Nanobody design against an actinomycete GntR-type protein

A histidine sat among acidic and small hydrophobic side chains on a largely helical face of the target, an HTH gntR-type domain-containing protein from Actinomycetes. A nanobody was modelled on this face and mutated, with the best design so far serving as the template for each variant. All structures and outcomes here were computed, and none was measured in an experiment.

Target sequence: MTDTASAPRVDGETIFLTLRGEILAGVHQPGTAIRETSLAERFGVSRTPVREALSRLQHERLLERVARGLQVPQVDPQQVIQIYDMRILLEEEAARQAAKARQFPDLMRLEALLQRDRQLQDPDDHTRITTNLEFHAAMWNCAHNAVLRDLLDRLSTHLIHAPRSTLSTGNRWAESLDEHEALIHAIEQQDSDAAGKIARQHMETARTLRLQLLRETALQHPLADHRSQR

Starting nanobody: QGQLVESGGGLVQPGGSLRLSCADAGDISNSGAMAWYRQAPGKERELVARIYSQGYANYADFVKGRFTISRDNAKSTLYLQMNSLKPEDTAMYYCARRDYGSGPRDDYDYWGQGTRVTVSA

Structure prediction before any mutation:
């Protein structure tokens, strides 16, 4: 008559947040199959809350549907570089439009994000990636162009699965923050050409570092000769 | 211990030009931002111009296109080309340098002794 199931219950939100954190932290290798039954057993729940969490992860593109079910998206080096090529073009245009369309609240938000980021003490890769994407999204918002924002959001989601952060190479974190500061100044002064050029060079540096990281990964883990990796 | 040494100041008539130089005995390849500041007698030090490692330059409103900041990393030198000088430009001019990632925005780690610019009517 006492104690009728006072134990904590794991719900779909908890499952979603847990799996999302693991995927973003790289706990599950690209291509890893994600099974409802295994997760239901792991979390001690029925399959319904697991199915709901997996549906949300798929909607956010953190999981992909393949012939055999759901998996952590595969990292395709060619596709990663193609995404960077498109981001270079779109981020440059977003910065040009931001300088023309920005409003005072937009500038306040950019400055606040830069100040927060400068106060971080040797942040880890996950923190570097998430805070950097937050700054970029705030910059894209200054353009007040929902179509451009949507395209950039989709391109940036795919990069969550890229190995290692380009911001953790050498002095890149500190250099990146100075580039963000320069970008804010150009946008504040409504200098479209300068804003575009700063954003383009910023992304070109990111692309160069991504290529370095991809080459290093290839040397450490030589490609096996089978078709699933192509 | 970077040491910044300014030169190129002097006396000039209104409408004249001067080119200030700032030599850094240290390695400026790690300098995230460099700047020129000025201080007139009885006034607070104020920013004139700043330049980032990627080459973007930003100017105080009072410059109005009259000054150009540049840096030559090979010579470890910062420049300020000052044209169309006015009596209100009379001040002590200081070079400043900030390392990557150090300190708050607009807080500089290294300062020169200054070079005097006098624009006499």
């Amino acid at each position: 008559m006492t104690d009728t199931a006072s134990a904590p219950r794991v719900d779909g939100e908890t499952i979603f947040l847990t799996l999302r954190g693991e995927i973003l932290a790289g706990v599950h290798q690209p291509g890893t199959a994600i099974r409802e039954t295994s997760l239901a057993e792991r979390f001690g729940v029925s399959r319904t809350p697991v199915r709901e969490a997996l549906s949300r992860l798929q909607h956010e593109r953190l999981l992909e549907r393949v012939a055999r079910g759901l998996q952590v998206p595969q990292v395709d080096p060619q596709q990663v570089i193609q995404i960077y090529d498109m981001r270079i073009l779109l981020e440059e245009e977003a910065a040009r439009q931001a300088a023309k369309a920005r409003q005072f609240p937009d500038l306040m938000r950019l400055e606040a994000l830069l100040q927060r980021d400068r106060q971080l003490q040797d942040p880890d890769d996950h923190t570097r990636i998430t805070t950097n994407l937050e700054f970029h999204a705030a910059m894209w918002n200054c353009a007040h162009n929902a179509v451009l924002r949507d395209l950039l959001d989709r391109l940036s989601t795919h990069l969550i699965h890229a190995p290692r952060s380009t911001l953790s190479t050498g002095n890149r974190w500190a250099e990146s923050l100075d580039e963000h500061e320069a970008l804010i100044h150009a946008i504040e002064q409504q200098d479209s050409d300068a804003a575009g050029k700063i954003a383009r060079q910023h992304m070109e540096t990111a692309r160069t570092l991504r290529l370095q990281l991809l080459r290093e990964t290839a040397l450490q883990h030589p490609l096996a000769d089978h078709r699933s990796q192509r | 211990q970077g040491q910044l040494v300014e030169s190129g100041g002097g006396l000039v008539q209104p409408g004249g030009s001067l080119r200030l130089s700032c030599a850094d005995a240290g390695d400026i390849s790690n300098s995230g931002a460099m700047a020129w500041y000025r201080q007139a007698p009885g006034k607070e030090r104020e920013l004139v111009a700043r330049i980032y490692s990627q080459g973007y330059a930003n100017y105080a409103d009072f410059v109005k296109g009259r000054f150009t900041i540049s840096r030559d990393n090979a010579k470890s030198t910062l420049y300020l080309q000052m044209n169309s000088l006015k009596p209100e430009d009379t001040a002590m001019y200081y070079c400043a340098r900030r390392d990557y990632g150090s300190g708050p925005r607009d807080d500089y780690d290294y300062w020169g002794q200054g070079t005097r610019v006098t624009v006499s009517a």

With each chain numbered sequentially, the histidine was target H185. The nanobody surrounded it with R50, Y52 and Y56 from CDR2 and R105 from CDR3. Binder R105 also formed a salt bridge with target E111, and binder R98 paired with target D178 and E181.

The first variant carried Y100→R in CDR3, where the tyrosine had rested against target A174 and E175. Predicted affinity rose. The arginine kept both contacts and added a salt bridge to E175, probably because its long stem could lie where the ring had while its charged tip reached the carboxylate. A close approach between two acids, binder D106 and target E181, also disappeared. This variant became the template.

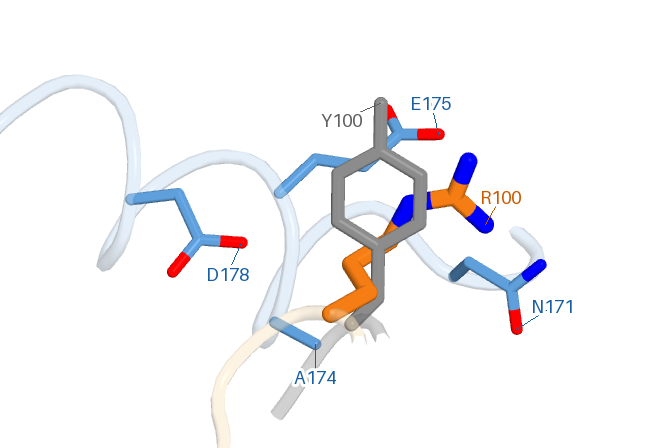
Y100→R beside target N171, A174, E175 and D178, with the old side chain gray, the new one orange and target residues blue. Throughout, dashed lines are the polar contacts of just the one model drawn; the text counts only contacts that most of the models share.

Next came Q54→N in CDR2 with P104→G in CDR3. The glutamine had grazed target E179, A182, I198 and Q201, and the proline had grazed target R118. The pair was predicted to stabilize the complex. N54 kept the same light contacts and G104 brushed target E181, while the backbone of binder S102 gained a hydrogen bond to target R118. Binder R50 and R105 lost some packing. Removing the proline may have let the loop settle around R118, although the two mutations were not separated here. Both were carried forward.

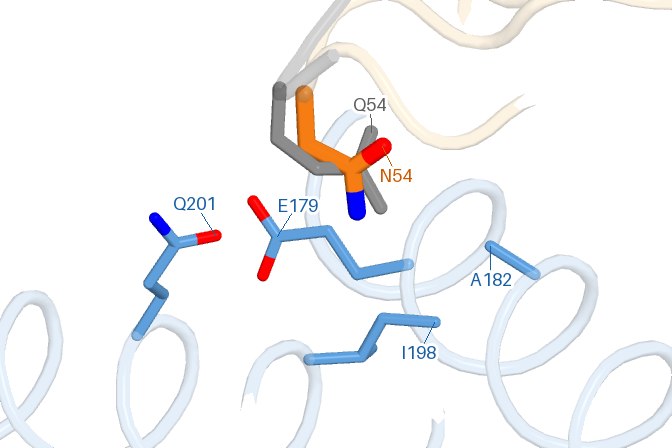
Q54→N with target E179, A182, I198 and Q201.

S102→T altered the serine whose backbone now bonded to target R118. Predicted affinity was essentially unchanged, and the template was kept. The threonine only skimmed target R118 and D178, without the hydrogen bond, which suggested that this one bond was dispensable.

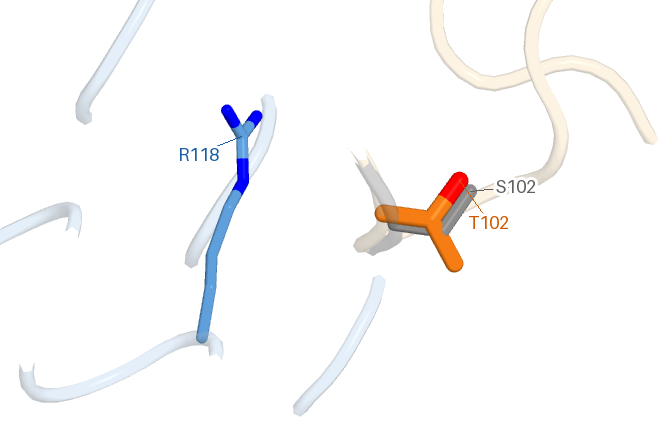
S102→T next to target R118.

In CDR2, N58→E replaced an asparagine in faint contact with target Q189. The variant matched the template in silico and was not adopted. The glutamate lay against target H185 and hydrogen-bonded to it, but binder Y52 lost its packing on H185, R98 its salt bridge to target D178, and S102 its bond to target R118. The gain and the losses plausibly cancelled.

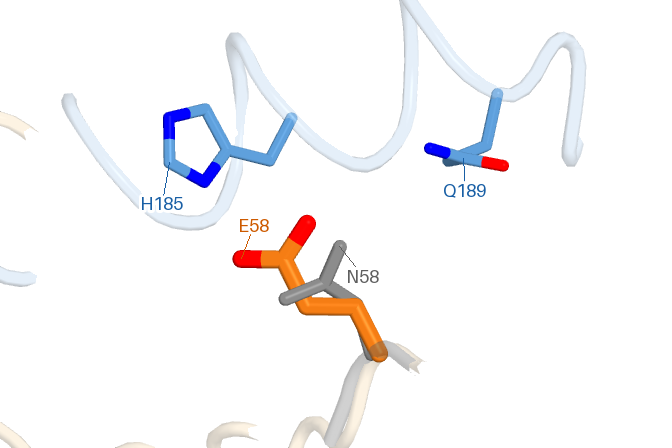
N58→E with target H185 and Q189.

G103→E and R105→N were made together. The glycine backbone had bonded to target R118, while the arginine had formed salt bridges with target E111 and E188 and had both packed against and hydrogen-bonded to H185. The result was a large predicted loss. E103 made only glancing contact with target R118 and Q121, as did N105 with R118 and E181, and binder G101 lost its backbone bonds to target R118 and D178. A short, neutral asparagine could hardly bridge two glutamates, and the change at 103 may have displaced the loop, but their shares of the loss were unresolved.

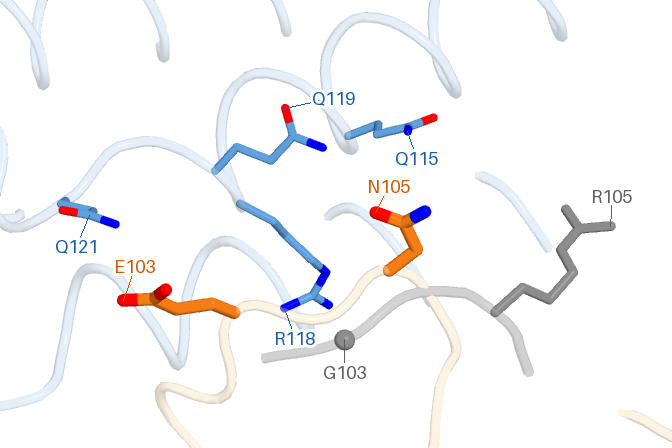
R105→N and G103→E, with the old binder laid onto the new pose, near target Q115, R118, Q119 and Q121.

Another variant combined R50→K and R98→K. Binder R50 had hydrogen-bonded to target H185, and R98 had paired with target D178 and E181 while lying near the like charge of R118. There was no appreciable predicted gain or loss, so the arginines stayed. Both lysines formed salt bridges to target E181. Binder N58 gained packing on H185, and R105 traded its hydrogen bond there for packing on E181. Either kind of positive side chain seemed to serve this acidic patch.

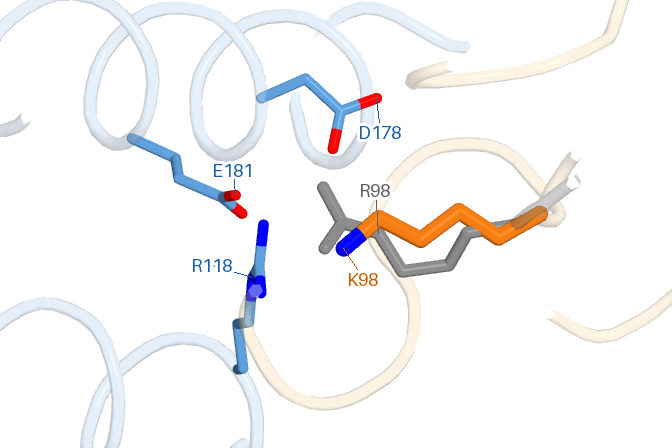
R98→K among target R118, D178 and E181.

G103→A added a methyl group to a glycine whose backbone bonded to target R118. This was predicted to weaken binding. The alanine lost that bond and lay against target A174, which binder R100 no longer packed against, and binder G101 lost both backbone bonds. Such a spread of changes from one methyl suggested that the loop needed the small size or flexibility of glycine here.

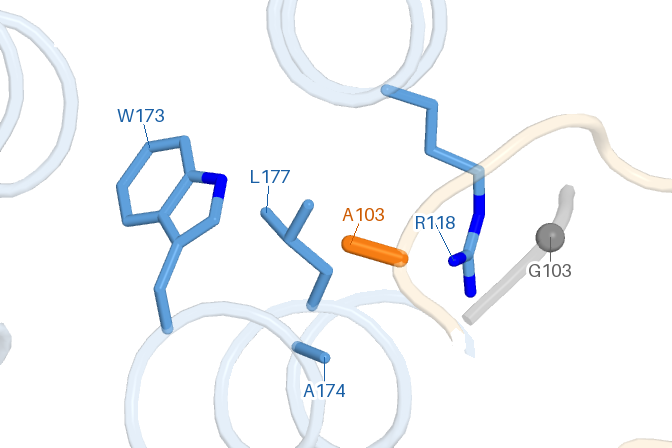
G103→A, with the old binder laid onto the new pose, near target R118, W173, A174 and L177.

G32→D in CDR1 was paired with G104→N. These glycines had only brushed target D178 and E181, respectively. Predicted affinity fell sharply. The nanobody could not be placed reliably on the target, so there were no new contacts to interpret. An aspartate near D178 might have been repelled, or the asparagine might have constrained CDR3.

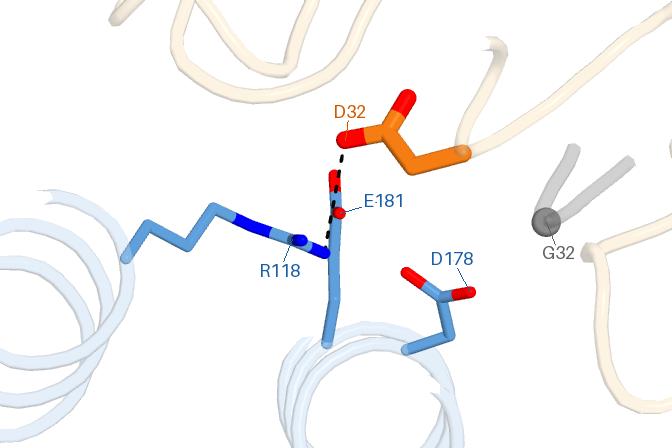
G32→D with target R118, D178 and E181.

S102→Y put an aromatic ring on the residue whose backbone had bonded to target R118. It underperformed the template in silico. The tyrosine kept only a marginal contact with R118. Since threonine had lost the same bond without penalty, the bulk of the ring was the likelier cause.

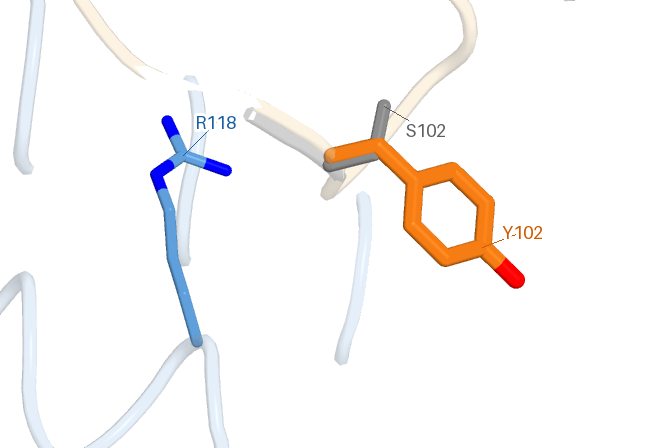
S102→Y next to target R118.

N54→Q and R100→Y restored two starting residues. N54 had lightly touched target E179, A182, I198 and Q201, and R100 had lain along target N171, A174 and E175, with a salt bridge to the last. The double reversion was predicted to destabilize the complex severely. The tyrosine retained only packing on A174 and E175, the glutamine no longer reached Q201, and binder S102 lost its bond to target R118. The missing salt bridge probably accounted for part of the loss.

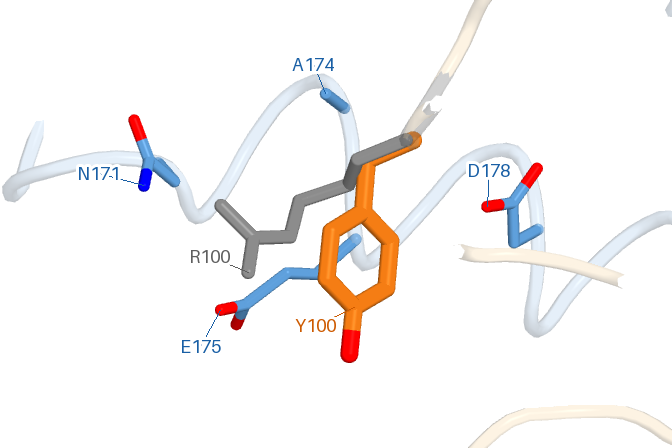
R100→Y with target N171, A174, E175 and D178.

With S102→W, the serine that bonded through its backbone to target R118 gave way to the largest side chain. Predicted affinity fell. Like tyrosine, tryptophan lost the bond and scarcely met R118, so a large ring apparently found no surface to bury itself against.

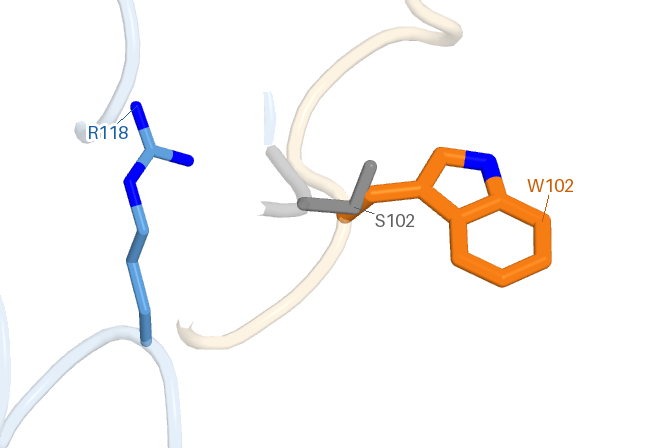
S102→W next to target R118.

G101→V changed the glycine whose backbone bonded to both target R118 and D178. A large predicted loss followed. The valine merely grazed target A174, and binder residues 101, 102 and 103 all lost their backbone bonds to the target. Binder R100 also came off A174, and new packing by Y52 and R105 did not compensate. The branched side chain probably kept the loop from lying close to the target.

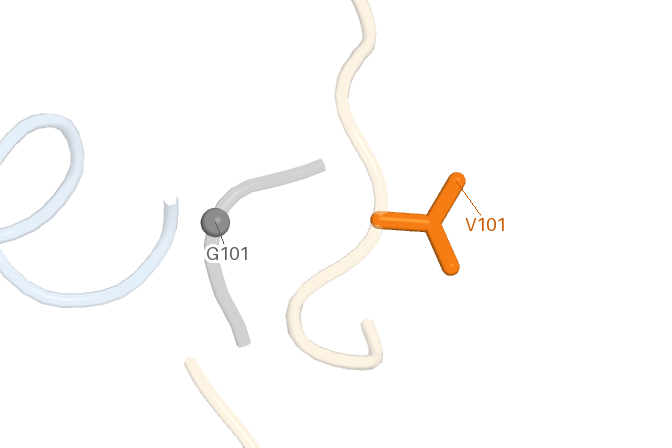
G101→V, with the old binder laid onto the new pose.

R100→Y was then made alone, removing the arginine that lay along target N171, A174 and E175 and paired with E175. It was predicted to weaken binding. The tyrosine packed against target A174, E175 and D178 but could form no salt bridge, and binder S102 again lost its bond, supporting the value of a positive charge at 100. The loss was smaller than when N54→Q was included, implying that asparagine at 54 helped, at least alongside the tyrosine, though its sparse contacts did not show why.

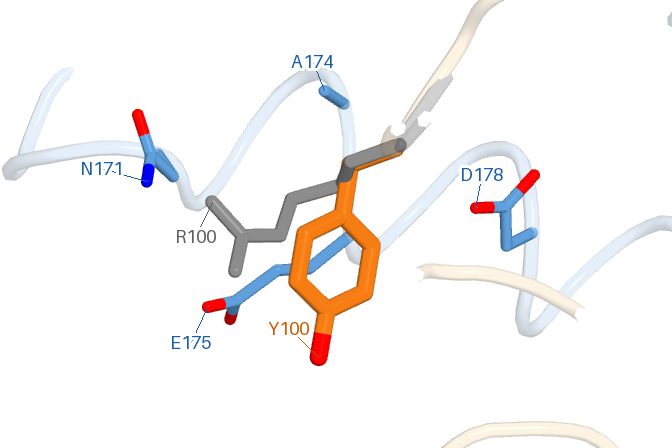
R100→Y beside target N171, A174, E175 and D178.

G101→A came with R105→K. The glycine had bonded to target R118 and D178, and the arginine had engaged target E111, H185 and E188. In silico, this variant underperformed. A101 kept the R118 bond and rested on target A174 but lost D178, and binder S102 lost its own bond. K105 gave up all the arginine's contacts for a faint one with target E181. Lysine's shorter reach and crowding by the methyl were both plausible causes.

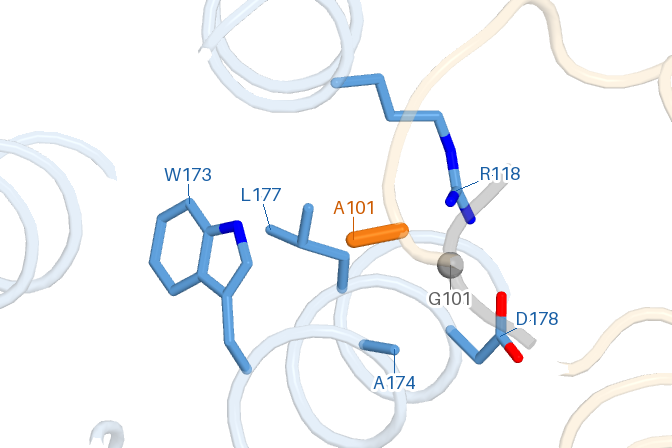
G101→A with target R118, W173, A174, L177 and D178.

D99→L replaced a CDR3 aspartate that had no persistent contact with the target. The mutation was predicted to strengthen binding, and it entered the template. The leucine had no lasting contact either, so the interface contacts did not explain the gain. Removing a negative charge near an acidic surface may have helped, or leucine may have supported the loop's bound shape.

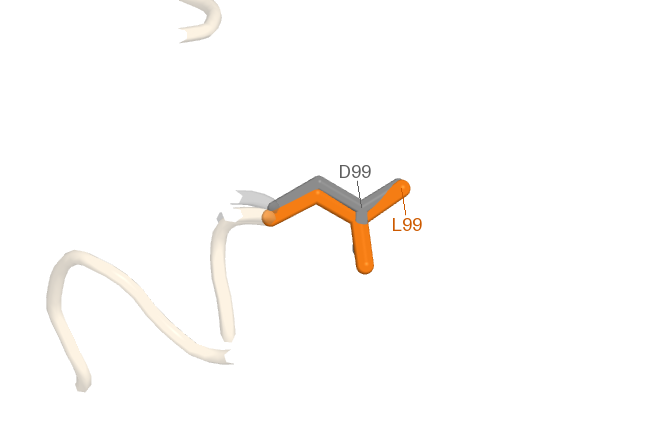
D99→L, with no target residue close enough to be drawn.

On this template, G101→Y replaced the glycine bonded to target R118 and D178. Predicted affinity fell steeply, and no dependable model of the complex emerged. As with valine, the likeliest reading was that the bound loop had no room for a bulky side chain here.

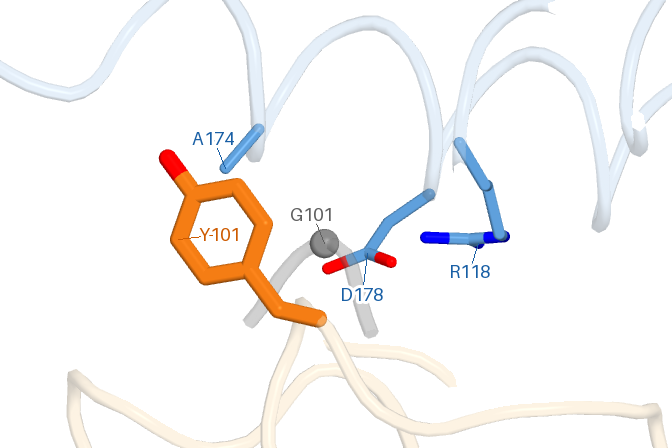
G101→Y with target R118, A174 and D178.

G104→Y was combined with R105→K. The glycine had skimmed target E181, and the arginine had held target E111, H185 and E188. Together they were predicted to destabilize the complex. The tyrosine hydrogen-bonded to target E111 and packed against E111, L114 and Q115. The lysine kept the E111 salt bridge and H185 packing and added a backbone hydrogen bond with E181, but lost the E188 bridge and the H185 hydrogen bond. Binder S102 also lost its bond to target R118. The new contacts apparently did not repay the loss of arginine's reach, glycine's flexibility or both.

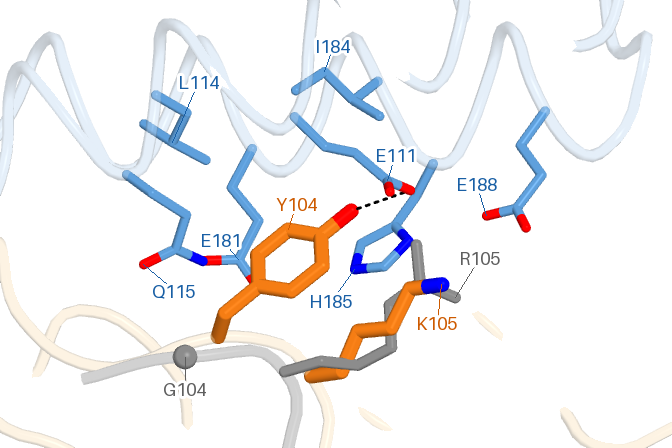
R105→K and G104→Y with target E111, L114, Q115, E181, I184, H185 and E188.

The best design carried Q54→N, D99→L, Y100→R and P104→G. It far outperformed the starting nanobody in silico, and its interface was predicted with confidence.

Final nanobody: QGQLVESGGGLVQPGGSLRLSCADAGDISNSGAMAWYRQAPGKERELVARIYSNGYANYADFVKGRFTISRDNAKSTLYLQMNSLKPEDTAMYYCARRLRGSGGRDDYDYWGQGTRVTVSA

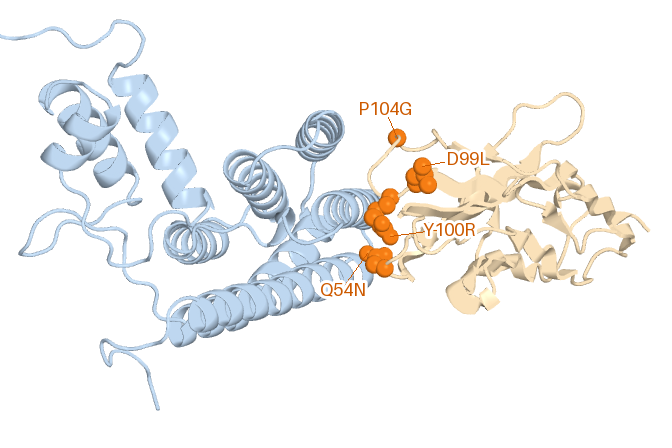
The final complex, with the target pale blue, the binder pale orange and side chains that differ from the start as orange spheres.

Overall, the predictions favored a binder that met this target's acids with positive side chains. Arginine was preferred at binder 100, facing target E175, and appeared best at 105, where it spanned target E111, H185 and E188, although 105 was never changed alone. Binder 98, facing target E181, accepted lysine together with position 50. In CDR2, Y52 hydrogen-bonded to target E181 and H185, and Y56 covered target A182, A186, A194 and I198, though neither tyrosine was varied. Leucine was favored over aspartate at binder 99, and probably asparagine over glutamine at 54.

Around target R118, the predictions favored backbone hydrogen bonds from a compact loop, with glycine at binder 101 and 103, serine or threonine at 102, and probably glycine at 104. They argued against bulk at 101, even a methyl at 103, aromatic rings at 102, and changes that gave up the salt bridges of binder R100 or R105.